# Side-chain choices for a minibinder against a DUF1036 protein

The binder covers a surface of strands and loops on a DUF1036 domain-containing protein from Hyphomicrobiales. The strands present aromatic and aliphatic side chains, while the loops mix further hydrophobic residues with acidic and basic ones. All structures and binding outcomes here are computed predictions, with no experimental measurement behind them.

Target sequence: MALVSGLALAGLVGLPAPAMADLRLCNTTSGRVGVAIGYLDGPVWVTEGWFNLKPGRCETIIRGQLNSRFFYLHAVDYDRGGDWSGTNILCVRDTEFSIRGPLDCYARGFERAGFIEIDTGQQSDWTVELGDGGLVTSRP

Starting binder, 66 residues in three helices: QEEESAEDFLRRAFARARRRQAGSGLSEKEQDIIAIINQLIFLLRNKDPKPDDIEFLIEELIKLLQ

Co-folded model of the target and the binder:
Amino acid sequence: MALVSGLALAGLVGLPAPAMADLRLCNTTSGRVGVAIGYLDGPVWVTEGWFNLKPGRCETIIRGQLNSRFFYLHAVDYDRGGDWSGTNILCVRDTEFSIRGPLDCYARGFERAGFIEIDTGQQSDWTVELGDGGLVTSRP
Amino acid sequence: QEEESAEDFLRRAFARARRRQAGSGLSEKEQDIIAIINQLIFLLRNKDPKPDDIEFLIEELIKLLQ
Repeated sequence: MALVSGLALAGLVGLPAPAMADLRLCNTTSGRVGVAIGYLDGPVWVTEGWFNLKPGRCETIIRGQLNSRFFYLHAVDYDRGGDWSGTNILCVRDTEFSIRGPLDCYARGFERAGFIEIDTGQQSDWTVELGDGGLVTSRP
Repeated sequence: QEEESAEDFLRRAFARARRRQAGSGLSEKEQDIIAIINQLIFLLRNKDPKPDDIEFLIEELIKLLQ
């Protein structure tokens, strides 16, 4: 009975790492776009930004703790003044940030923004496209 | 034409958002209550929400209501 343990250890070493999953954000507009994302770390919302996307370009971020089927997104068109907003209010700020918790945004010196829910279908790679008129589409 | 920096644009945009929010009549506490409720709704929509996470948010909500 002593040999059963060795095969399990070899199997674990050979498995591909799930940390290779990517979230791709694409800006299909003619303006510069800044993106903030929101995700749950346990019961606590975390928001991060700004992921800046040049007109017509995509950027890839490593999902890390962004491993839920759903996450939140907010985006702003720096050139033309449009935005991609939803109903879930979370904290942001006017510089690069990582913020824990959605409470007391103003008291903590932060700002508030409305985030849109994105459904990845629990897939490992996911693309979100931001288009004119507040359009948000997503696909594997 | 000179491009506005992202930070300057965001600062101005958030200043406008603060003014609109002040006109809404909702206090920051009321907005925080709504934020927790939205988090609870989000968790309950997951396939397998952890009861401890739900309990934590309910306790935070109770604290805000006191």

Binder helix 1 lies across target Trp50, Val76, Tyr78 and Asp94. Helix 2 runs from target Leu103 and Arg112 toward Trp45 and Tyr72, and helix 3 meets target Pro43. Each step mutates the current lead, initially this starting design, and is judged against it.

## Step 1: A6D

A6D leaves predicted binding essentially unchanged and is not kept. Binder Asp6 retains alanine's packing against target Tyr78 and adds a salt bridge to target Arg32. Binder Glu3 loses its own bridge to that arginine, so one pairing may simply replace another.

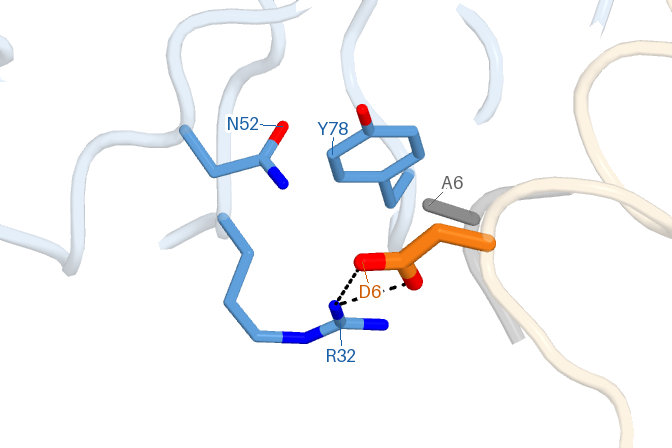
A6D near target Arg32 and Tyr78, with the old side chain gray, the new one orange and target residues blue. Each close-up shows one of several predicted models, with close polar atoms joined by dashes; the discussion ignores those that don't recur across predictions.

## Step 2: F14L, L44I and F56Y

With F14L, L44I and F56Y, the design ranks far lower and is dropped. In the current lead, binder Phe14 sits among target Trp50, Val92 and Asp94, binder Phe56 touches target Pro43, and binder Leu44 has no consistent target contact. The variant cannot be placed reliably, leaving the responsible mutation unknown.

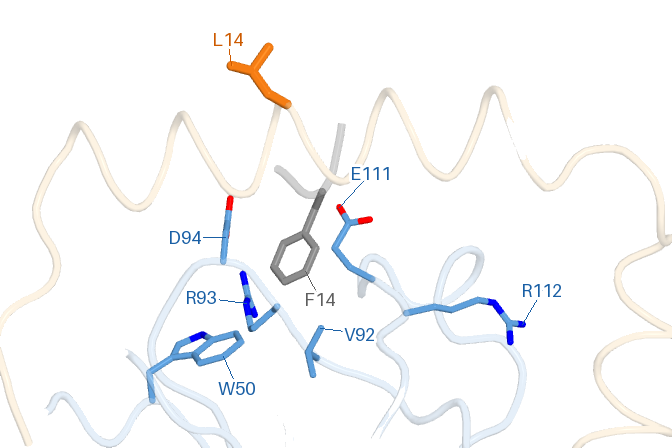
F14L, overlaid on the earlier pose, near target Trp50, Val92 and Asp94.

## Step 3: E7R

After E7R the design ranks about the same, so the current lead stands. Binder Glu7 sits near the like-charged target Asp94, whereas arginine forms a salt bridge with it and still touches target Thr95. Losing the bridge from binder Glu3 to target Arg32 may offset that better charge match.

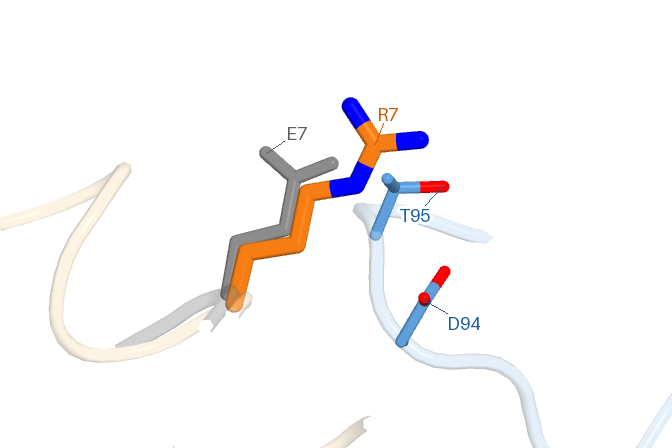
E7R beside target Asp94 and Thr95.

## Step 4: D32N

D32N improves predicted binding and gives a new current lead. Like the aspartate, binder Asn32 rests on target Leu103 and hydrogen-bonds to the backbone of target Asp104. It gives up a salt bridge to target Arg112, but replaces a like-charge approach to Asp104 with a further hydrogen bond. Relieving that repulsion plausibly outweighs the lost bridge.

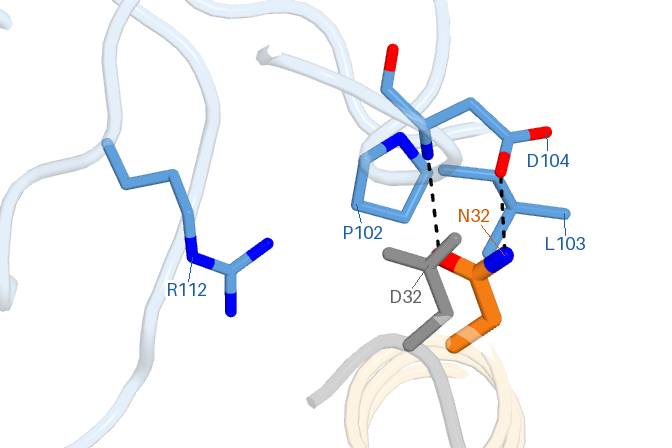
D32N among target Leu103, Asp104 and Arg112.

## Step 5: F42N, R45W and D53T

Combining F42N, R45W and D53T greatly reduces predicted binding, and the set is discarded. Beforehand, binder Phe42 covers target Leu40, Trp45, Phe70 and Tyr72, binder Arg45 pairs with target Glu117, and binder Asp53 meets target Gly42 and Pro43. The pose shifts and none of the replacements holds a steady contact, though their effects cannot be separated.

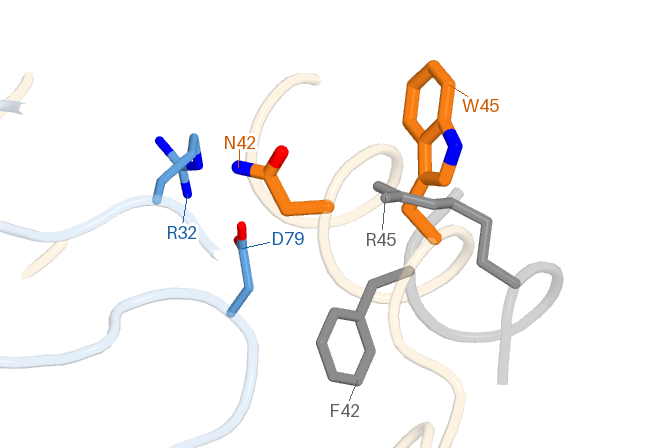
F42N and R45W, with the old binder overlaid on the new pose and target Arg32 and Asp79 drawn.

## Step 6: L10F

L10F ranks far lower, so leucine stays. Binder Phe10 touches the same target residues, Trp50, Val76, Tyr78 and Asp94, but binder Phe14 loses contact with Trp50. The larger ring probably crowds a site that the two binder residues share.

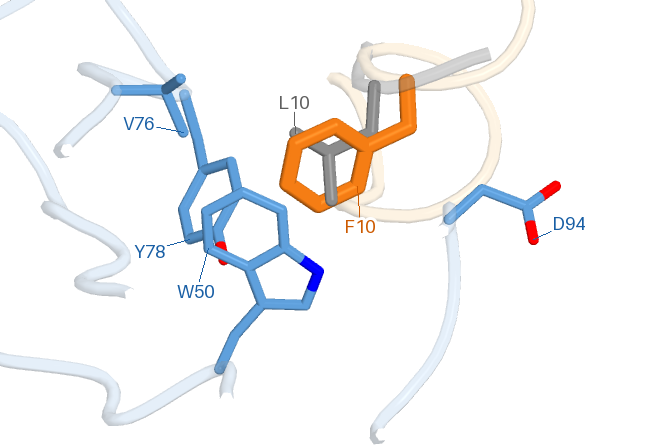
L10F against target Trp50, Val76, Tyr78 and Asp94.

## Step 7: E3Q, Q39E and D53N

With E3Q, Q39E and D53N, predicted binding is sharply reduced, and none is kept. No dependable pose emerges. The mutations neutralize binder Glu3, a partner of target Arg32, and binder Asp53, beside target Pro43. They also put a charge where binder Gln39 hydrogen-bonds to the backbone of target Trp45. Any of these could contribute.

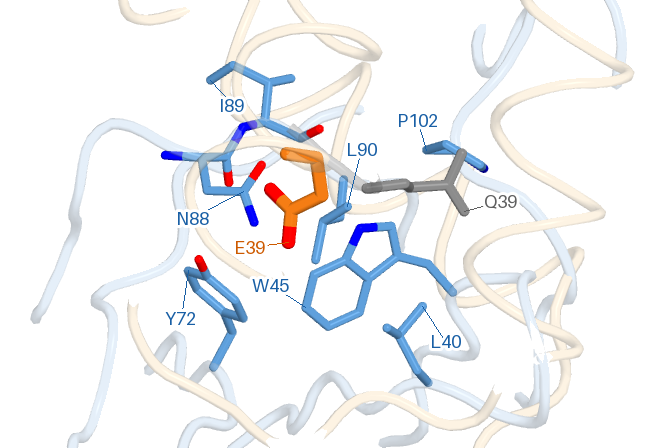
Q39E, overlaid on the earlier pose, near target Trp45, Tyr72 and Pro102.

## Step 8: D53Y

D53Y reduces predicted binding and is set aside. Binder Asp53 touches target Gly42 and Pro43, while tyrosine spreads over target Leu40, Pro43, Val44 and Trp45. That reach seems to come at its neighbours' expense: binder Phe56 and Leu57 leave Pro43, and binder Gln39 loses its hydrogen bond to the Trp45 backbone.

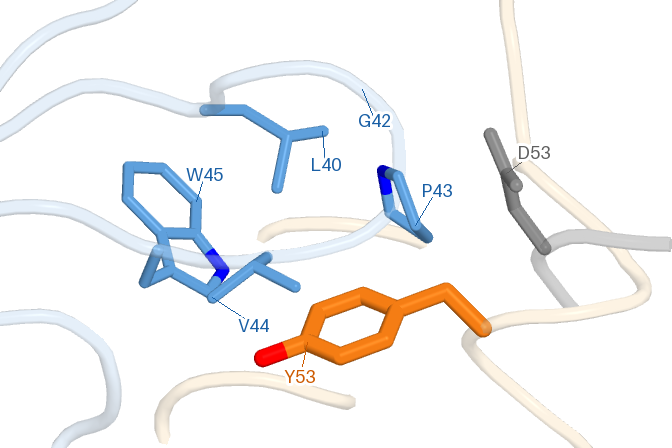
D53Y beside target Leu40, Pro43, Val44 and Trp45.

## Step 9: A6D, E7R and F42N

The variant carrying A6D, E7R and F42N ranks higher and becomes the current lead. Binder Asp6 and Arg7 form salt bridges with target Arg32 and Asp94 respectively, and binder Glu2 takes over from Glu3 at Arg32. Binder Asn42 trades phenylalanine's broad packing for a hydrogen bond to target Tyr72, while still touching target Trp45. A6D and E7R were each neutral on the starting design, but no variant isolates F42N, so the gain belongs to the combination.

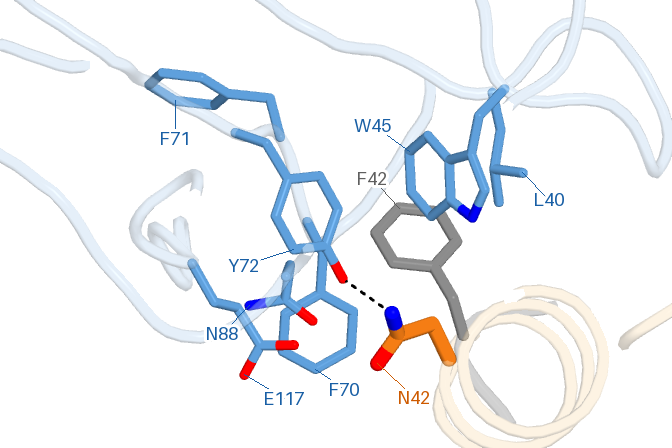
F42N among target Leu40, Trp45, Phe70 and Tyr72.

## Step 10: F14R

Under F14R, predicted binding is about unchanged, and phenylalanine is retained. Binder Arg14 still lies against target Trp50 and Asp94 but leaves target Val92 and Glu111. A hydrogen bond to target His74 and a salt bridge to Asp94 may compensate for the lost packing.

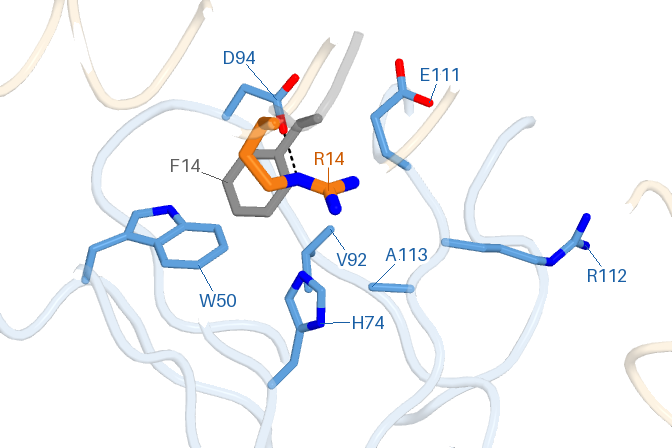
F14R near target Trp50, His74 and Asp94, with the old binder overlaid on the new pose.

## Step 11: D6A and N32D

The reversions D6A and N32D rank lower together and are not adopted. Binder Ala6 cannot form a salt bridge with target Arg32, and binder Glu2 loses its bridge too. Binder Asp32 regains target Arg112 but again puts negative charge near target Asp104. This agrees with step 4, although either reversion could contribute.

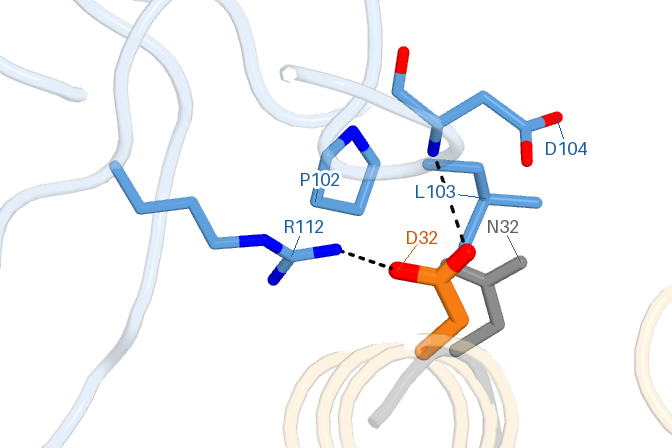
N32D among target Leu103, Asp104 and Arg112.

## Step 12: F14R and N42F

Pairing F14R with N42F reduces predicted binding, so the current lead holds. Binder Arg14 repeats its contacts from step 10, while binder Phe42 recovers its wider packing and forfeits the hydrogen bond to target Tyr72. Since F14R alone is neutral on this lead, asparagine appears preferable at binder position 42, at least alongside Arg14.

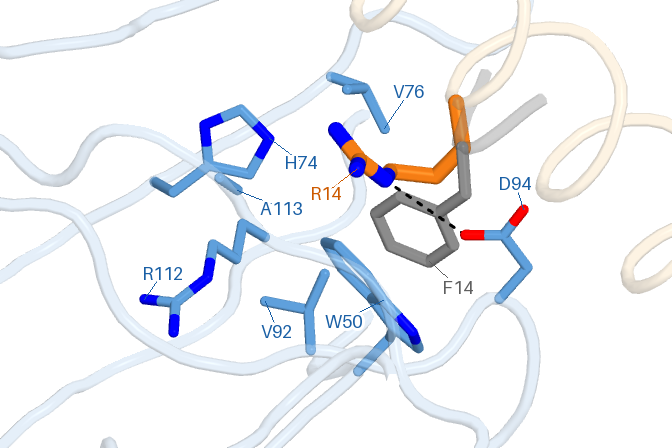
F14R beside target Trp50, His74, Val76 and Asp94, with the old binder superposed on the new pose.

## Step 13: D6W, Q39F and N42Y

D6W, Q39F and N42Y together rank far lower and are dropped. Bulky rings replace polar binder residues that bond to target Arg32, the Trp45 backbone and Tyr72, respectively. Crowding or lost polar bonds could be responsible, but the pose is too uncertain to tell.

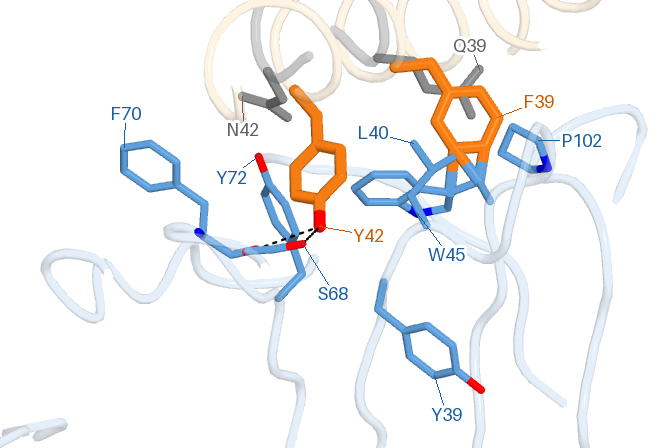
N42Y and Q39F with target Trp45, Phe70, Tyr72 and Pro102.

## Step 14: F14Y, Q39L and D53Y

Introducing F14Y, Q39L and D53Y strongly reduces predicted binding, leaving the current lead in place. The variant has no reliable pose. Leucine cannot make the side-chain hydrogen bond of binder Gln39, and D53Y was already unfavorable alone. The effect of adding a hydroxyl to binder Phe14, near target Trp50, remains unresolved.

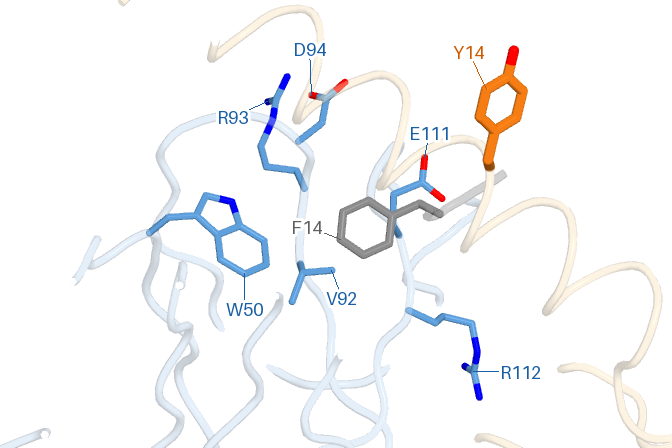
F14Y, overlaid on the earlier pose, near target Trp50, Val92 and Glu111.

## Step 15: Q31R and I36M

With Q31R and I36M, predicted binding is improved, and both enter the current lead. Binder Met36 rests on target Leu103, as isoleucine did. Binder Arg31 stays against target Arg112 but exchanges a hydrogen bond for a nearby like charge, so these local contacts do not explain the gain. New packing further along helix 2 may help, with binder Gln39 reaching target Val44 and binder Leu43 reaching target Leu40.

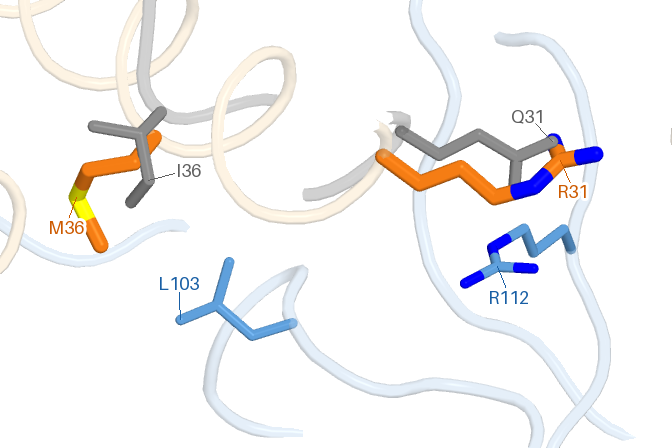
Q31R and I36M beside target Arg112 and Leu103.

## Step 16: D53M

The D53M variant ranks lower, and aspartate stays. Binder Met53 touches the same target residues, Gly42 and Pro43, and hydrogen bonds appear elsewhere to target Ser68 and Arg69. The contacts offer no clear reason for the decline.

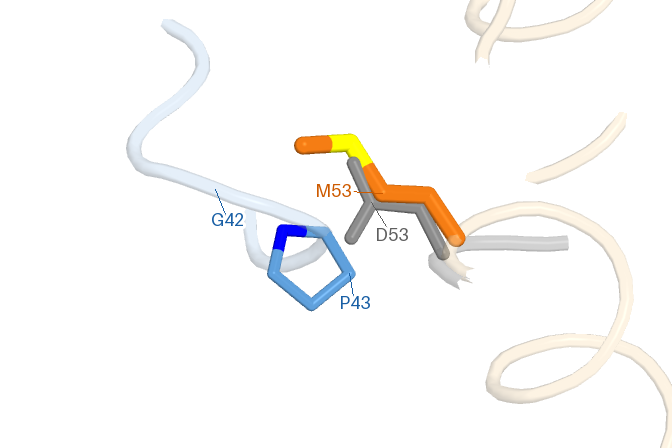
D53M next to target Gly42 and Pro43.

## Step 17: R18N and M36Y

R18N with M36Y greatly reduces predicted binding, and neither is carried forward. Binder Asn18 still touches target Tyr106 and hydrogen-bonds to it, but lacks arginine's salt bridge to target Glu111. Binder Tyr36 remains on target Leu103, while binder Gln21 and Arg31 lose their packing against target Arg112. The lost charge, the added bulk or both may be responsible.

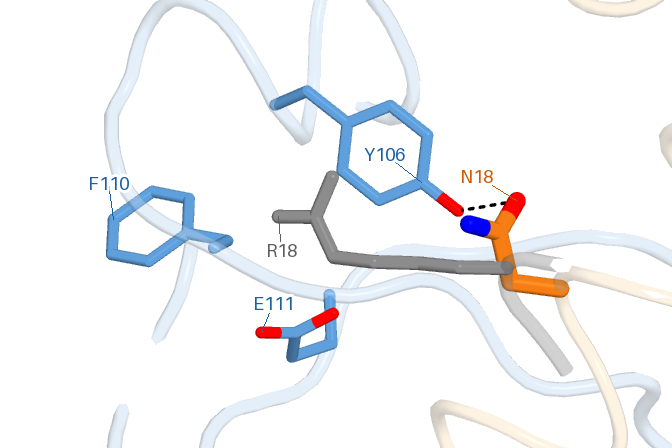
R18N near target Tyr106, Phe110 and Glu111.

## The final design: A6D, E7R, Q31R, D32N, I36M and F42N

The best design is the lead from step 15, which also carries the mutations of steps 4 and 9. It ranks far higher than the start, and its interface is predicted with confidence.

Final sequence: QEEESDRDFLRRAFARARRRQAGSGLSEKERNIIAMINQLINLLRNKDPKPDDIEFLIEELIKLLQ

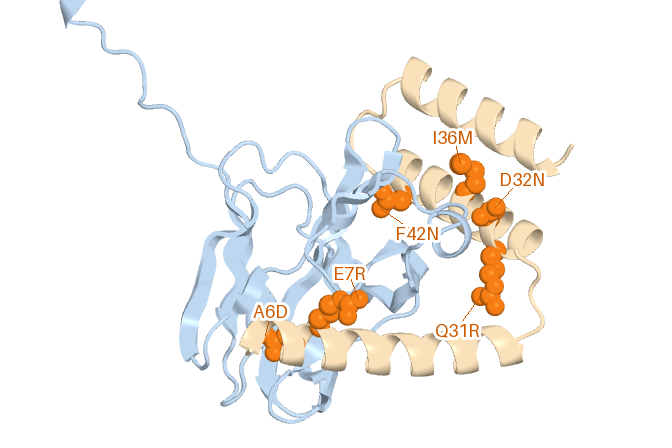
The final complex, with the target pale blue, the binder pale orange and side chains that differ from the start as orange spheres.

## What this target wants from a binder

On helix 1, the predictions favor a hydrophobic centre with charged flanks. Binder Phe9, Leu10 and Phe14 cover the patch around target Trp50, Val76 and Tyr78. Position 10 prefers leucine to phenylalanine, while position 14 tolerates arginine as a single mutation. Binder Glu2 and Asp6 pair with target Arg32, and binder Arg7 and Arg18 with target Asp94 and Glu111.

On helix 2, the clearest predicted preference is for neutral binder Asn32 beside target Asp104. Amides at binder positions 39 and 42 supply hydrogen bonds to target Trp45 and Tyr72, and binder Arg45 pairs with target Glu117, though these positions were varied only in combinations. Binder Arg31 and Met36 are supported only as a pair. On helix 3, small, polar Asp53 is favored next to target Gly42 and Pro43.

The predictions argue against an acid at binder position 32, tyrosine or methionine at 53, and combinations that replace Gln39. Extra contacts alone are a poor guide on this surface, because a new ring or salt bridge can cost a neighbour its own interaction.